User: What surface does this minibinder cover on its target, THO complex subunit 6 from Acalyptratae?

Target sequence: MKQKDLKRAYNNVLAQAISGSKQYLFAGNLFGDIFVLRIKELDKGSEEPPGKLKIFPQGSDVDINYLAFHRDFLIVGAVGLIYGLEWNEEEESLATKRSWEVKIPMQVDAVEVPDVNSMWLDSENSILFAGCGDGVIYQVSLEDGRIQREYRGHTDYVHSVVGNANGQIFSGAEDGTVRVWSTKQQQHTSMLEPYKNPNLLRPDWGKWIGAVAVNEDWLLCGGGPKASIFHLRSMESTCVFSFPGRVHLCDFVDDCVLIGGEHNHVQSYTLNGVLQANIPVEHTACYSAVWQTSPIKFISIAGFSNKLHILKDFRFLDSKIEMYGNVEGEENDPEEEDELIEKPLTVEAA

Starting binder, 87 residues: MEKKIIYSIKVGDRKIKLYEFPDLNLLELSVKKDNQVIKLIIDLKKIESEEELERKMKRKRPFFSFMREAFEEILEKVKEQLRKVKK

In silico complex, binder last:
């Protein structure tokens, strides 16, 4: 079995980001490859020449767990490490050398290097919040690379971290809790235990929280328990969603709630729980969605698949993007270490 | 190339299987539920210790989600294979 056959067959894409210009889509996988494509390619007619899919290897032992984009840098969350790669938009090139690194500290008695599972970027203040496998959320200044604070309380690894403009941070963890933090306190200010709510509990699916999302008024979370929204002031559940799988992905997208995970569909609901779209995905556990409303409106869904699923108007599967290409014609391909790889972009219409 | 089953367990409505590719020092961990099959490849040549293995398996978030109830049992089977490769 060639290494290329292996990557295509076992591809797992946990991370995506959109450039600041909203012209480029980045995806990162567990083989240490970063894929870049021009978003305009999602809108091209069949009569136009195919664009290019670029692959920027980071090293065969680099697991890309999360991506964010800040100013001119693609930010990579990996095992024990956060680092920045300069994106040269004019050359459509990602730097091969890391511009900066932030090492996540290993606690004195720990035997493991903590992984970075989720990041939330406060772009206005150049602050990054990283939810890690040691149960800690690290607040990092991107201006000097310093860890400014550690938010402690979770008793198992953090799966998801998000924040809002009001200085609140929200985290969901393997310990079954959603915790709310203030940048002015080290202790959490509120805690939810969805597994203790009989309307949310799914006993066979566990208590862990796989994803959280927040907007001005609402907190959305799910995992083993059913996905639900909570009013931020009362912390009472106001809607329970009937997504028929373990939840790894949730977000507020436009006026709707997007839910995905261990199911062969991604689902969109109104805030009142009315199903708006039930979108099939190919044998994928979905773990990442990125979206934008302009200049080209789309959602890109990623997970356990060699394909990204592109949704138009946030409701319709439009196309699928093949990440690694057909391996039969690749017997004499170049080595994949540290070498830029360009391939024709393969777009499959839905 | 032919993979060989090493271990199989059923947890509720999920079937979890561990396969080896003997000539490649690779393992495939697969989880089947309904029409959905999730597969993870484990390259034993790139893992230096059992501590590193446990850390990496916990960090494979999709797989950890599917196999939580049997994680320790599956981990021990994978550790047995790592020991064979590292001898």
């Amino acid at each position: 079995m060639k290494q290329k056959d292996l990557k295509r067959a076992y591809n797992n894409v946990l991370a995506q980001a959109i450039s600041g210009s909203k012209q480029y889509l980045f995806a990162g996988n567990l083989f240490g490859d970063i894929f870049v494509l021009r978003i305009k390619e999602l809108d091209k007619g069949s009569e136009e020449p195919p664009g290019k899919l670029k692959i920027f290897p980071q090293g065969s032992d680099v697991d890309i767990n999360y991506l964010a984009f800040h100013r001119d840098f693609l930010i990579v969350g990996a095992v024990g490490l956060i680092y920045g790669l300069e994106w040269n938009e004019e050359e459509e090139s990602l730097a091969t050398k890391r511009s900066w690194e932030v090492k996540i500290p290993m606690q004195v008695d720990a035997v493991e290097v903590p992984d970075v599972n989720s990041m939330w970027l406060d772009s206005e203040n150049s602050i990054l919040f990283a939810g890690c496998g040691d149960g800690v959320i690290y607040q990092v200044s991107l201006e000097d690379g310093r860890i400014q604070r550690e938010y402690r309380g979770h008793t198992d690894y953090v799966h998801s971290v998000v924040g809002n403009a009001n200085g609140q941070i929200f985290s969901g963890a393997e310990d079954g809790t959603v915790r709310v933090w203030s940048t002015k306190q080290q202790q959490h200010t509120s805690m939810l235990e969805p597994y203790k709510n009989p309307n949310l509990l799914r006993p066979d699916w566990g208590k862990w929280i796989g994803a959280v999302a927040v907007n001005e008024d609402w907190l959305l979370c799910g995992g083993g328990p059913k996905a639900s929204i909570f009013h931020l002031r009362s912390m009472e559940s106001t809607c329970v969603f009937s997504f028929p799988g373990r939840v790894h992905l949730c977000d507020f997208v436009d006026d709707c709630v997007l839910i995905g995970g261990e199911h062969n569909h991604v689902q969109s609901y109104t805030l009142n729980g009315v199903l708006q779209a039930n979108i099939p995905v190919e044998h994928t556990a979905c773990y990442s969605a990125v979206w934008q409303t302009s200049p080209i409106k789309f959602i890109s869904i990623a997970g356990f698949s060699n394909k990204l699923h592109i949704l138009k108007d946030f409701r319709f599967l439009d196309s699928k993007i093949e990440m690694y290409g057909n391996v039969e014609g690749e017997e004499n391909d170049p080595e994949e270490e540290d070498e830029l790889i360009e391939k024709p972009l393969t777009v499959e219409a839905a | 190339m032919e993979k060989k089953i090493i271990y199989s367990i059923k947890v509720g409505d999920r079937k979890i299987k561990l396969y080896e590719f003997p000539d490649l020092n690779l393992l495939e961990l697969s989880v089947k539920k309904d029409n959905q099959v999730i597969k993870l490849i484990i390259d034993l040549k790139k893992i230096e210790s059992e501590e590193e293995l446990e850390r990496k398996m916990k960090r494979k978030r999709p797989f950890f989600s599917f196999m939580r109830e049997a994680f320790e049992e599956i981990l021990e089977k994978v550790k047995e294979q790592l020991r064979k490769v590292k001898k």

Expert: It covers a broad, loop-rich face. The binder's strands lie against target Leu6, Tyr10 and Phe304, while its helical region meets acidic residues, including Asp63, Asp115 and Glu174. All structures and outcomes here are computed, with no experimental backing. Each variant is compared with the template, the best design so far.

User: Binder Arg59, in the first helix, packs against target Val79 and forms a salt bridge with Asp115. Would R59K outcompete the starting design?

Expert: Plausibly not; the predictions are evenly matched, so the template stays. Lysine pairs with target Glu112 and contacts Tyr157, perhaps trading one acidic partner for another.

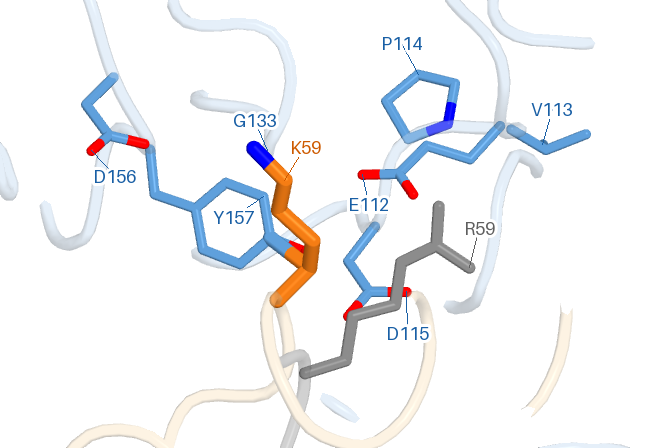
R59K near target Glu112, Asp115 and Tyr157, with the old side chain gray, the new one orange and target residues blue. Throughout, dashed lines are the polar contacts of just the one model drawn; the text counts only contacts that most of the models share.

User: Binder loop residue Arg68 pairs with target Glu174 and rests against Trp208, near the like-charged Arg246. How does R68L rate?

Expert: Harmful, by prediction. No reliable pose emerges, possibly because leucine cannot supply the salt bridge.

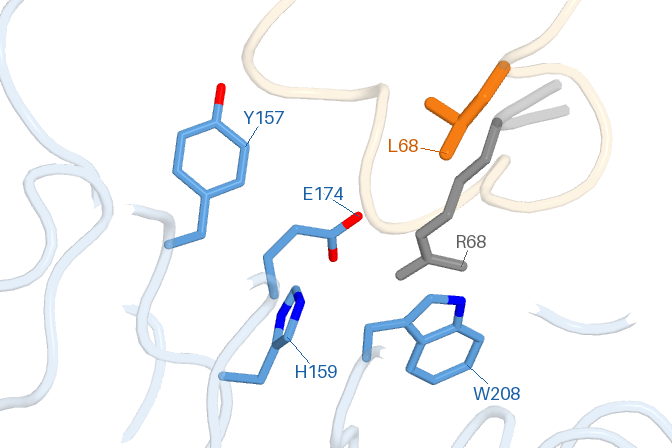
R68L near target Glu174 and Trp208.

User: Binder Phe66, in the second helix, grazes target Arg246 and Glu262. Which way does F66Y push binding?

Expert: Downward in the model, which finds no dependable pose. The added hydroxyl may fit poorly, but such faint contacts don't explain the loss.

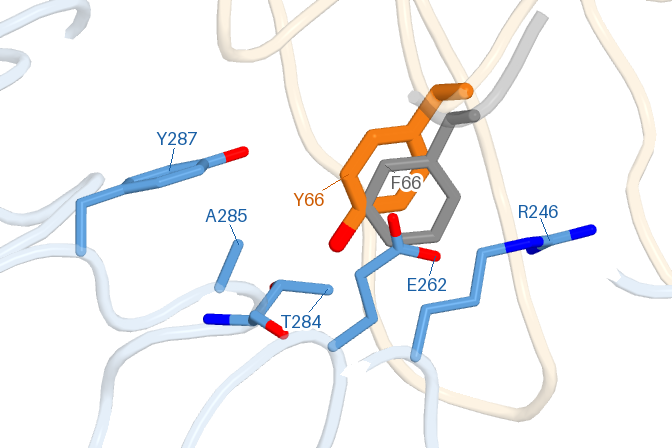
F66Y near target Arg246, Glu262 and Tyr287.

User: In the same helix, Phe64 lies against target Glu174. What does F64R do to affinity?

Expert: Predicted affinity increases, and this variant becomes the template. The pose shifts, with Arg64 bridging to target Asp156 and packing against Tyr157. A cation probably suits this acidic patch better than a nonpolar ring.

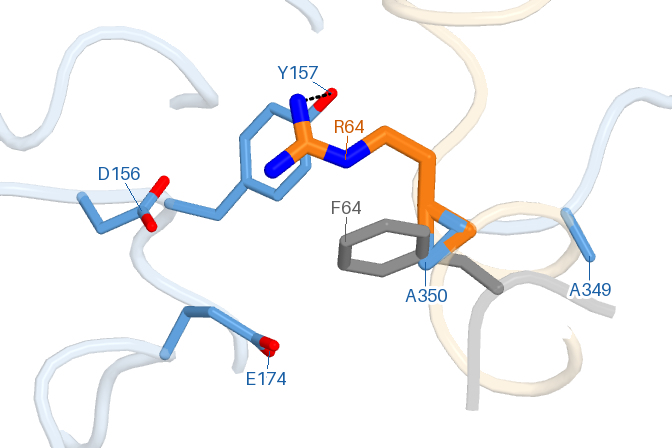
F64R near target Asp156, Tyr157 and Glu174.

User: Binder Gln36, in the fourth strand, hydrogen-bonds to the backbone of target His263, Asn264 and His283. Would Q36I beat the template?

Expert: Yes, the model expects so, and the edit is carried forward. Isoleucine packs against those same residues, and in the shifted pose the backbone of binder Asn35 hydrogen-bonds to His283. A branched, strand-favoring side chain may be worth more here than glutamine's polar bonds.

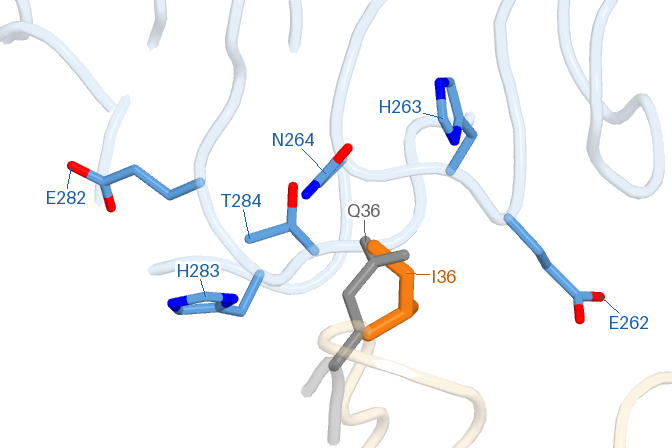
Q36I near target His263, Asn264 and His283.

User: Binder Lys33, in the third strand, touches target Trp205, and Pro62, in the second helix, touches Phe304. How would you rate K33L+P62R?

Expert: Beneficial, by prediction, and both edits join the template. Leu33 packs against target Glu262, while Arg62 keeps the Phe304 contact and adds a salt bridge to Asp63. Either could explain the gain, since they arrive together.

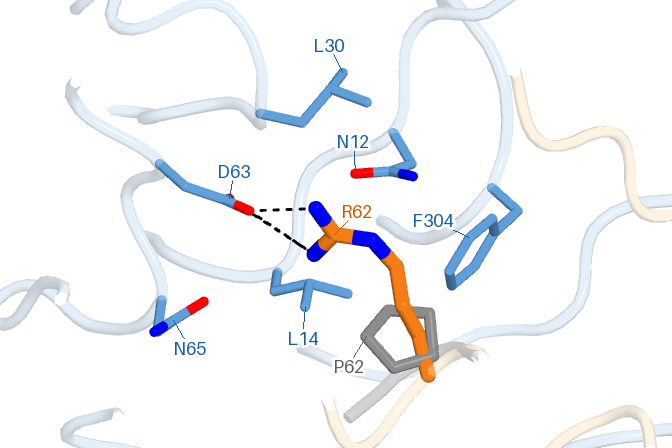
P62R near target Asp63 and Phe304.

User: Binder Ser65, in the second helix, now only brushes target His248, Glu262 and Tyr287. Where does S65K take binding?

Expert: Downward, as modelled. Lysine reaches target Glu174, but the pose moves and binder Arg59 loses Asp115. The longer side chain may buy its salt bridge at the expense of the wider fit.

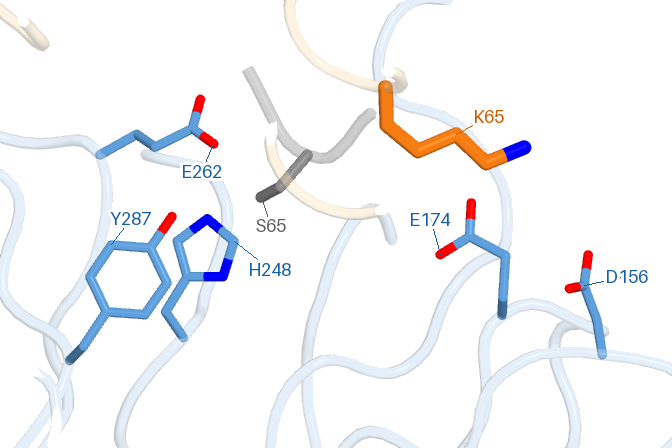
S65K near target Glu174, His248 and Glu262.

User: Binder Phe66 now sits against target Glu262, Tyr287 and Phe304. What is the effect of F66G on affinity?

Expert: Computed affinity decreases. Glycine makes no lasting contact, and binder Val37 loses its backbone hydrogen bond to target His283. Removing the ring probably leaves a gap and may loosen the helix.

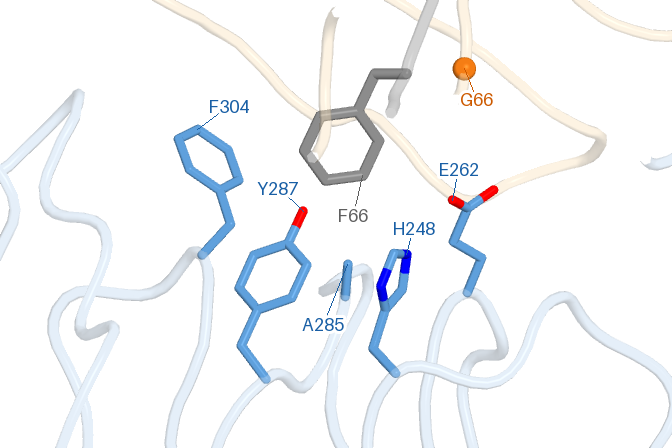
F66G near target Glu262, Tyr287 and Phe304.

User: Binder Arg14, in the second strand, pairs with target Glu262 while lying against the like-charged Arg246. Would R14H outcompete the template?

Expert: No, it is predicted to lose. Histidine only grazes Arg246, the Glu262 bridge goes, and so does one between binder Asp13 and Arg246. Those pairings apparently outweigh any repulsion.

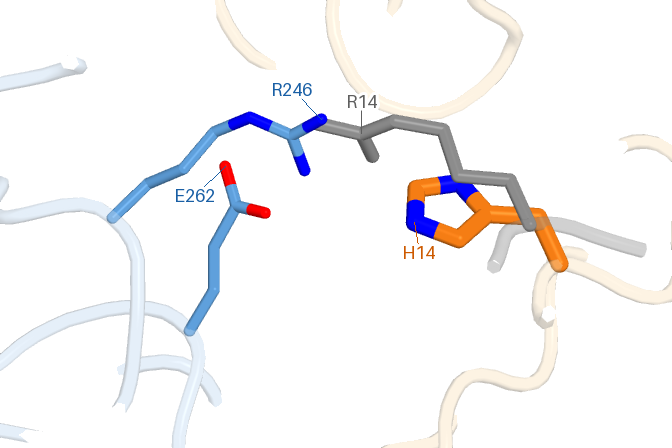
R14H near target Arg246 and Glu262.

User: Binder Leu33 packs against target Glu262. How does L33I rate?

Expert: Neutral in the predictions, so leucine stays. Isoleucine makes the same contact, suggesting that either shape fits.

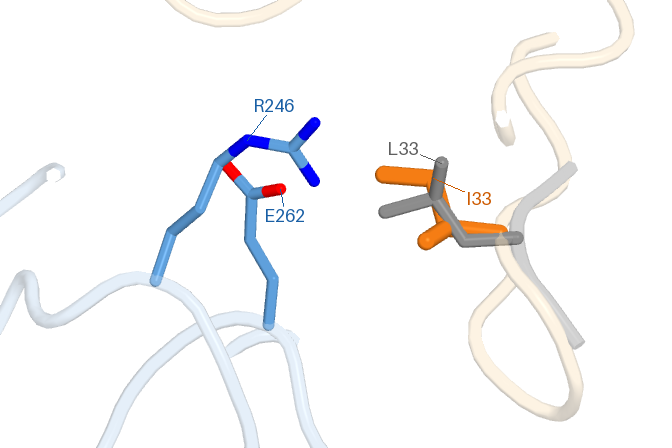
L33I near target Arg246 and Glu262.

User: Binder Lys4, in the first strand, has no persistent target contact. Which way does K4P move binding?

Expert: Sharply downward in the model, with no trustworthy pose. Proline lacks a backbone amide hydrogen and may disrupt the binder's own sheet.

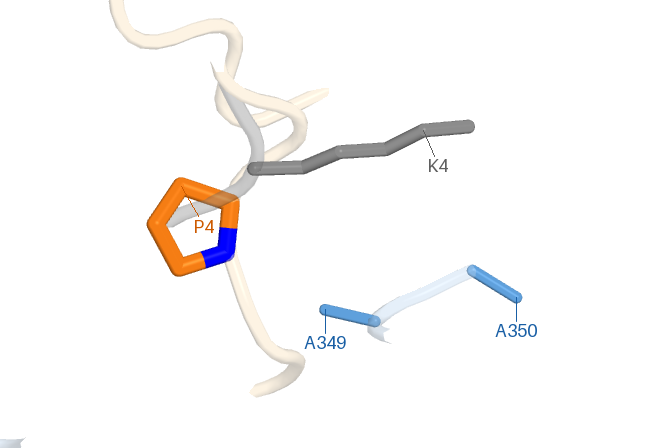
K4P laid onto the template's pose, near target Ala349 and Ala350.

User: Binder Arg59 now bridges to target Glu112 and Asp115, while loop residue Glu69 has no stable contact. How does R59N+E69K affect affinity?

Expert: Predicted affinity falls. Asn59 touches target Glu112 and hydrogen-bonds to the Val113 backbone but forms neither bridge, and Lys69 finds no partner. The lost charge at 59 is a plausible cause, though neither edit is isolated.

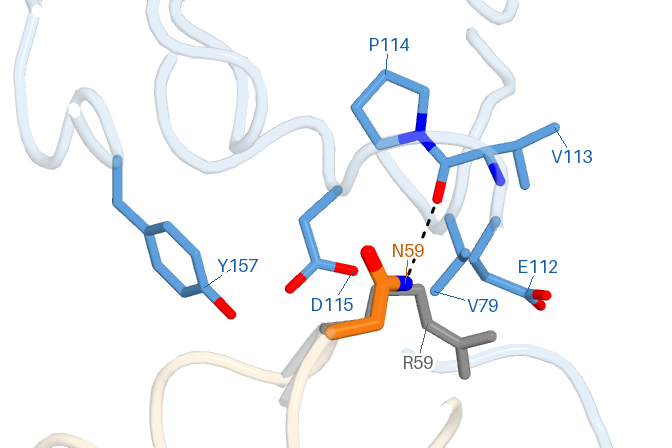
R59N near target Glu112, Val113 and Asp115.

User: Binder Arg68 still contacts target Glu174 and Trp208. Would R68K win against the template?

Expert: No, it is predicted to lose by a wide margin. Lysine gives up both partners and ends up beside the positive target Arg246. Charge alone seems insufficient; arginine's reach and flat guanidinium group probably matter.

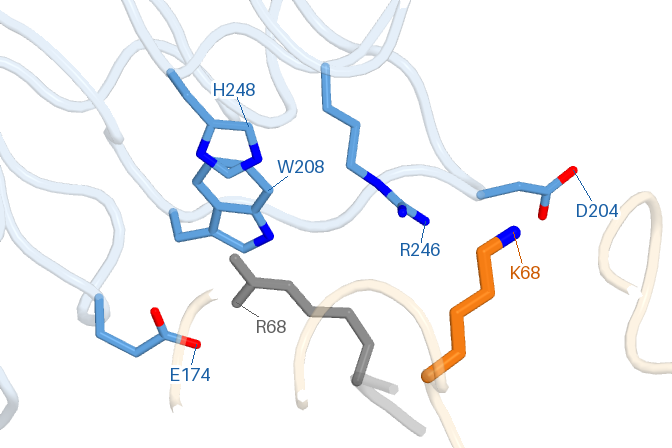
R68K near target Glu174, Trp208 and Arg246.

User: Binder Leu40, in the fourth strand, packs against target Phe304, and Lys58, in the first helix, has a backbone hydrogen bond to Tyr157. What is your rating of L40Q+K58E?

Expert: Harmful, the model suggests. Gln40 only skims target Tyr10 and Glu58 only skims Glu112, while binder Arg59 and Arg62 lose their bridges to Asp115 and Asp63. Lost nonpolar packing, an acid facing acids, or both could be responsible.

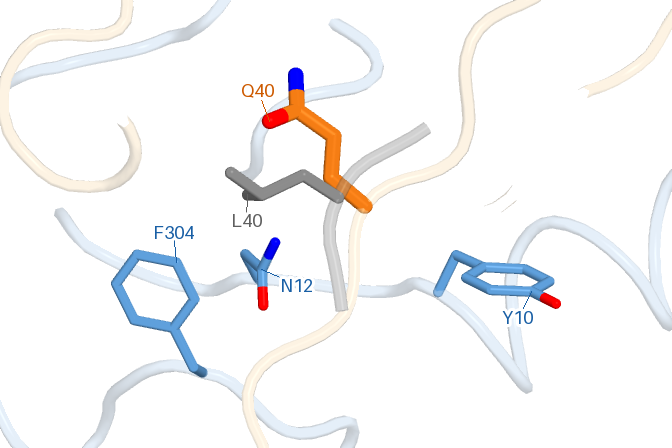
L40Q near target Tyr10, Asn12 and Phe304.

User: Back at binder Arg14, which touches target Arg246 and Glu262, in which direction does R14W push binding?

Expert: Downward, by prediction. Tryptophan packs against Arg246, but as with histidine, the bridges to Glu262 and from binder Asp13 to Arg246 disappear. A ring seems a poor replacement for the charge.

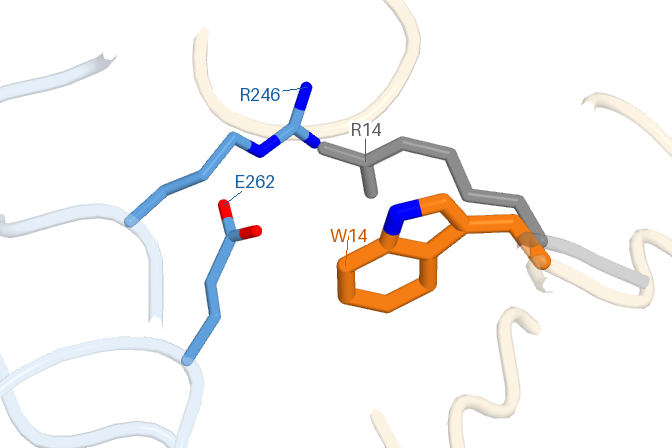
R14W near target Arg246 and Glu262.

User: What happens to affinity with R68I, replacing the binder arginine that meets target Glu174 and Trp208?

Expert: Modelled affinity decreases. Isoleucine holds no consistent contact. Like leucine and lysine, it apparently cannot engage the acid and the ring together.

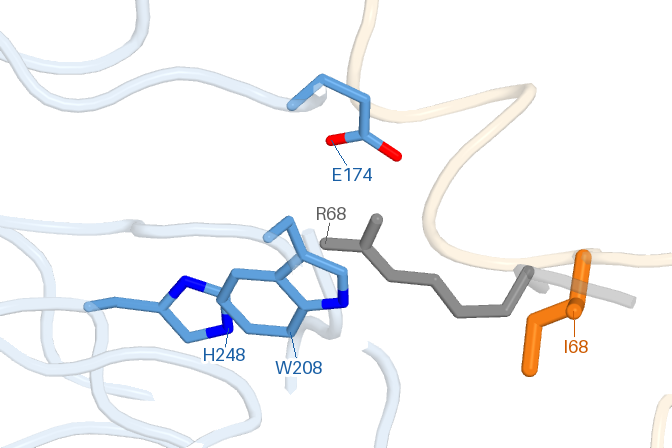
R68I near target Glu174 and Trp208.

User: Which design comes out best overall?

Expert: The one carrying K33L+Q36I+P62R+F64R. It is predicted to bind far better than the start, with a confidently modelled interface.

Final sequence: MEKKIIYSIKVGDRKIKLYEFPDLNLLELSVKLDNIVIKLIIDLKKIESEEELERKMKRKRRFRSFMREAFEEILEKVKEQLRKVKK

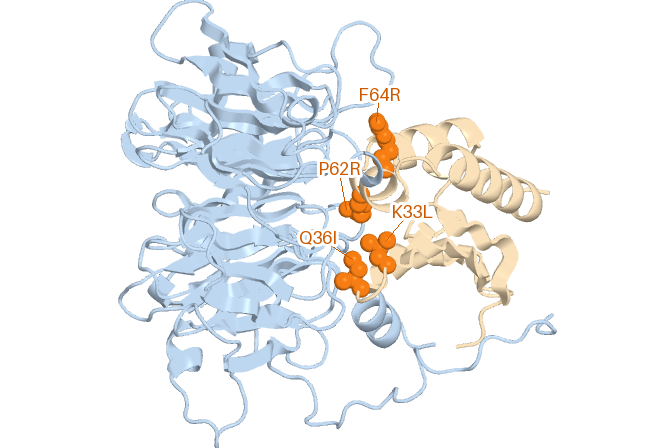
The final complex, with the target pale blue, the binder pale orange and side chains that differ from the start as orange spheres.

User: So what does this target want from a binder?

Expert: The predictions favor positive side chains facing its acids: binder Arg64 at target Asp156 and Glu174, Arg68 at Glu174 and Trp208, and Arg14 at Glu262. Position 59 accepts arginine or lysine in the starting design. Arg62 at target Asp63 fits the pattern, though its own contribution is not isolated.

They also favor nonpolar packing: binder Ile36 against target His263 and His283, leucine or isoleucine at 33, and Phe66 against Tyr287 and Phe304, which Ile38 and Leu40 also contact.

They disfavor replacing Arg68, even with lysine, as well as histidine or tryptophan at 14, tyrosine or glycine at 66, and proline in the first strand. Lysine at 65 is disfavored too, a sign that a new salt bridge may not help if it disturbs the surrounding contacts.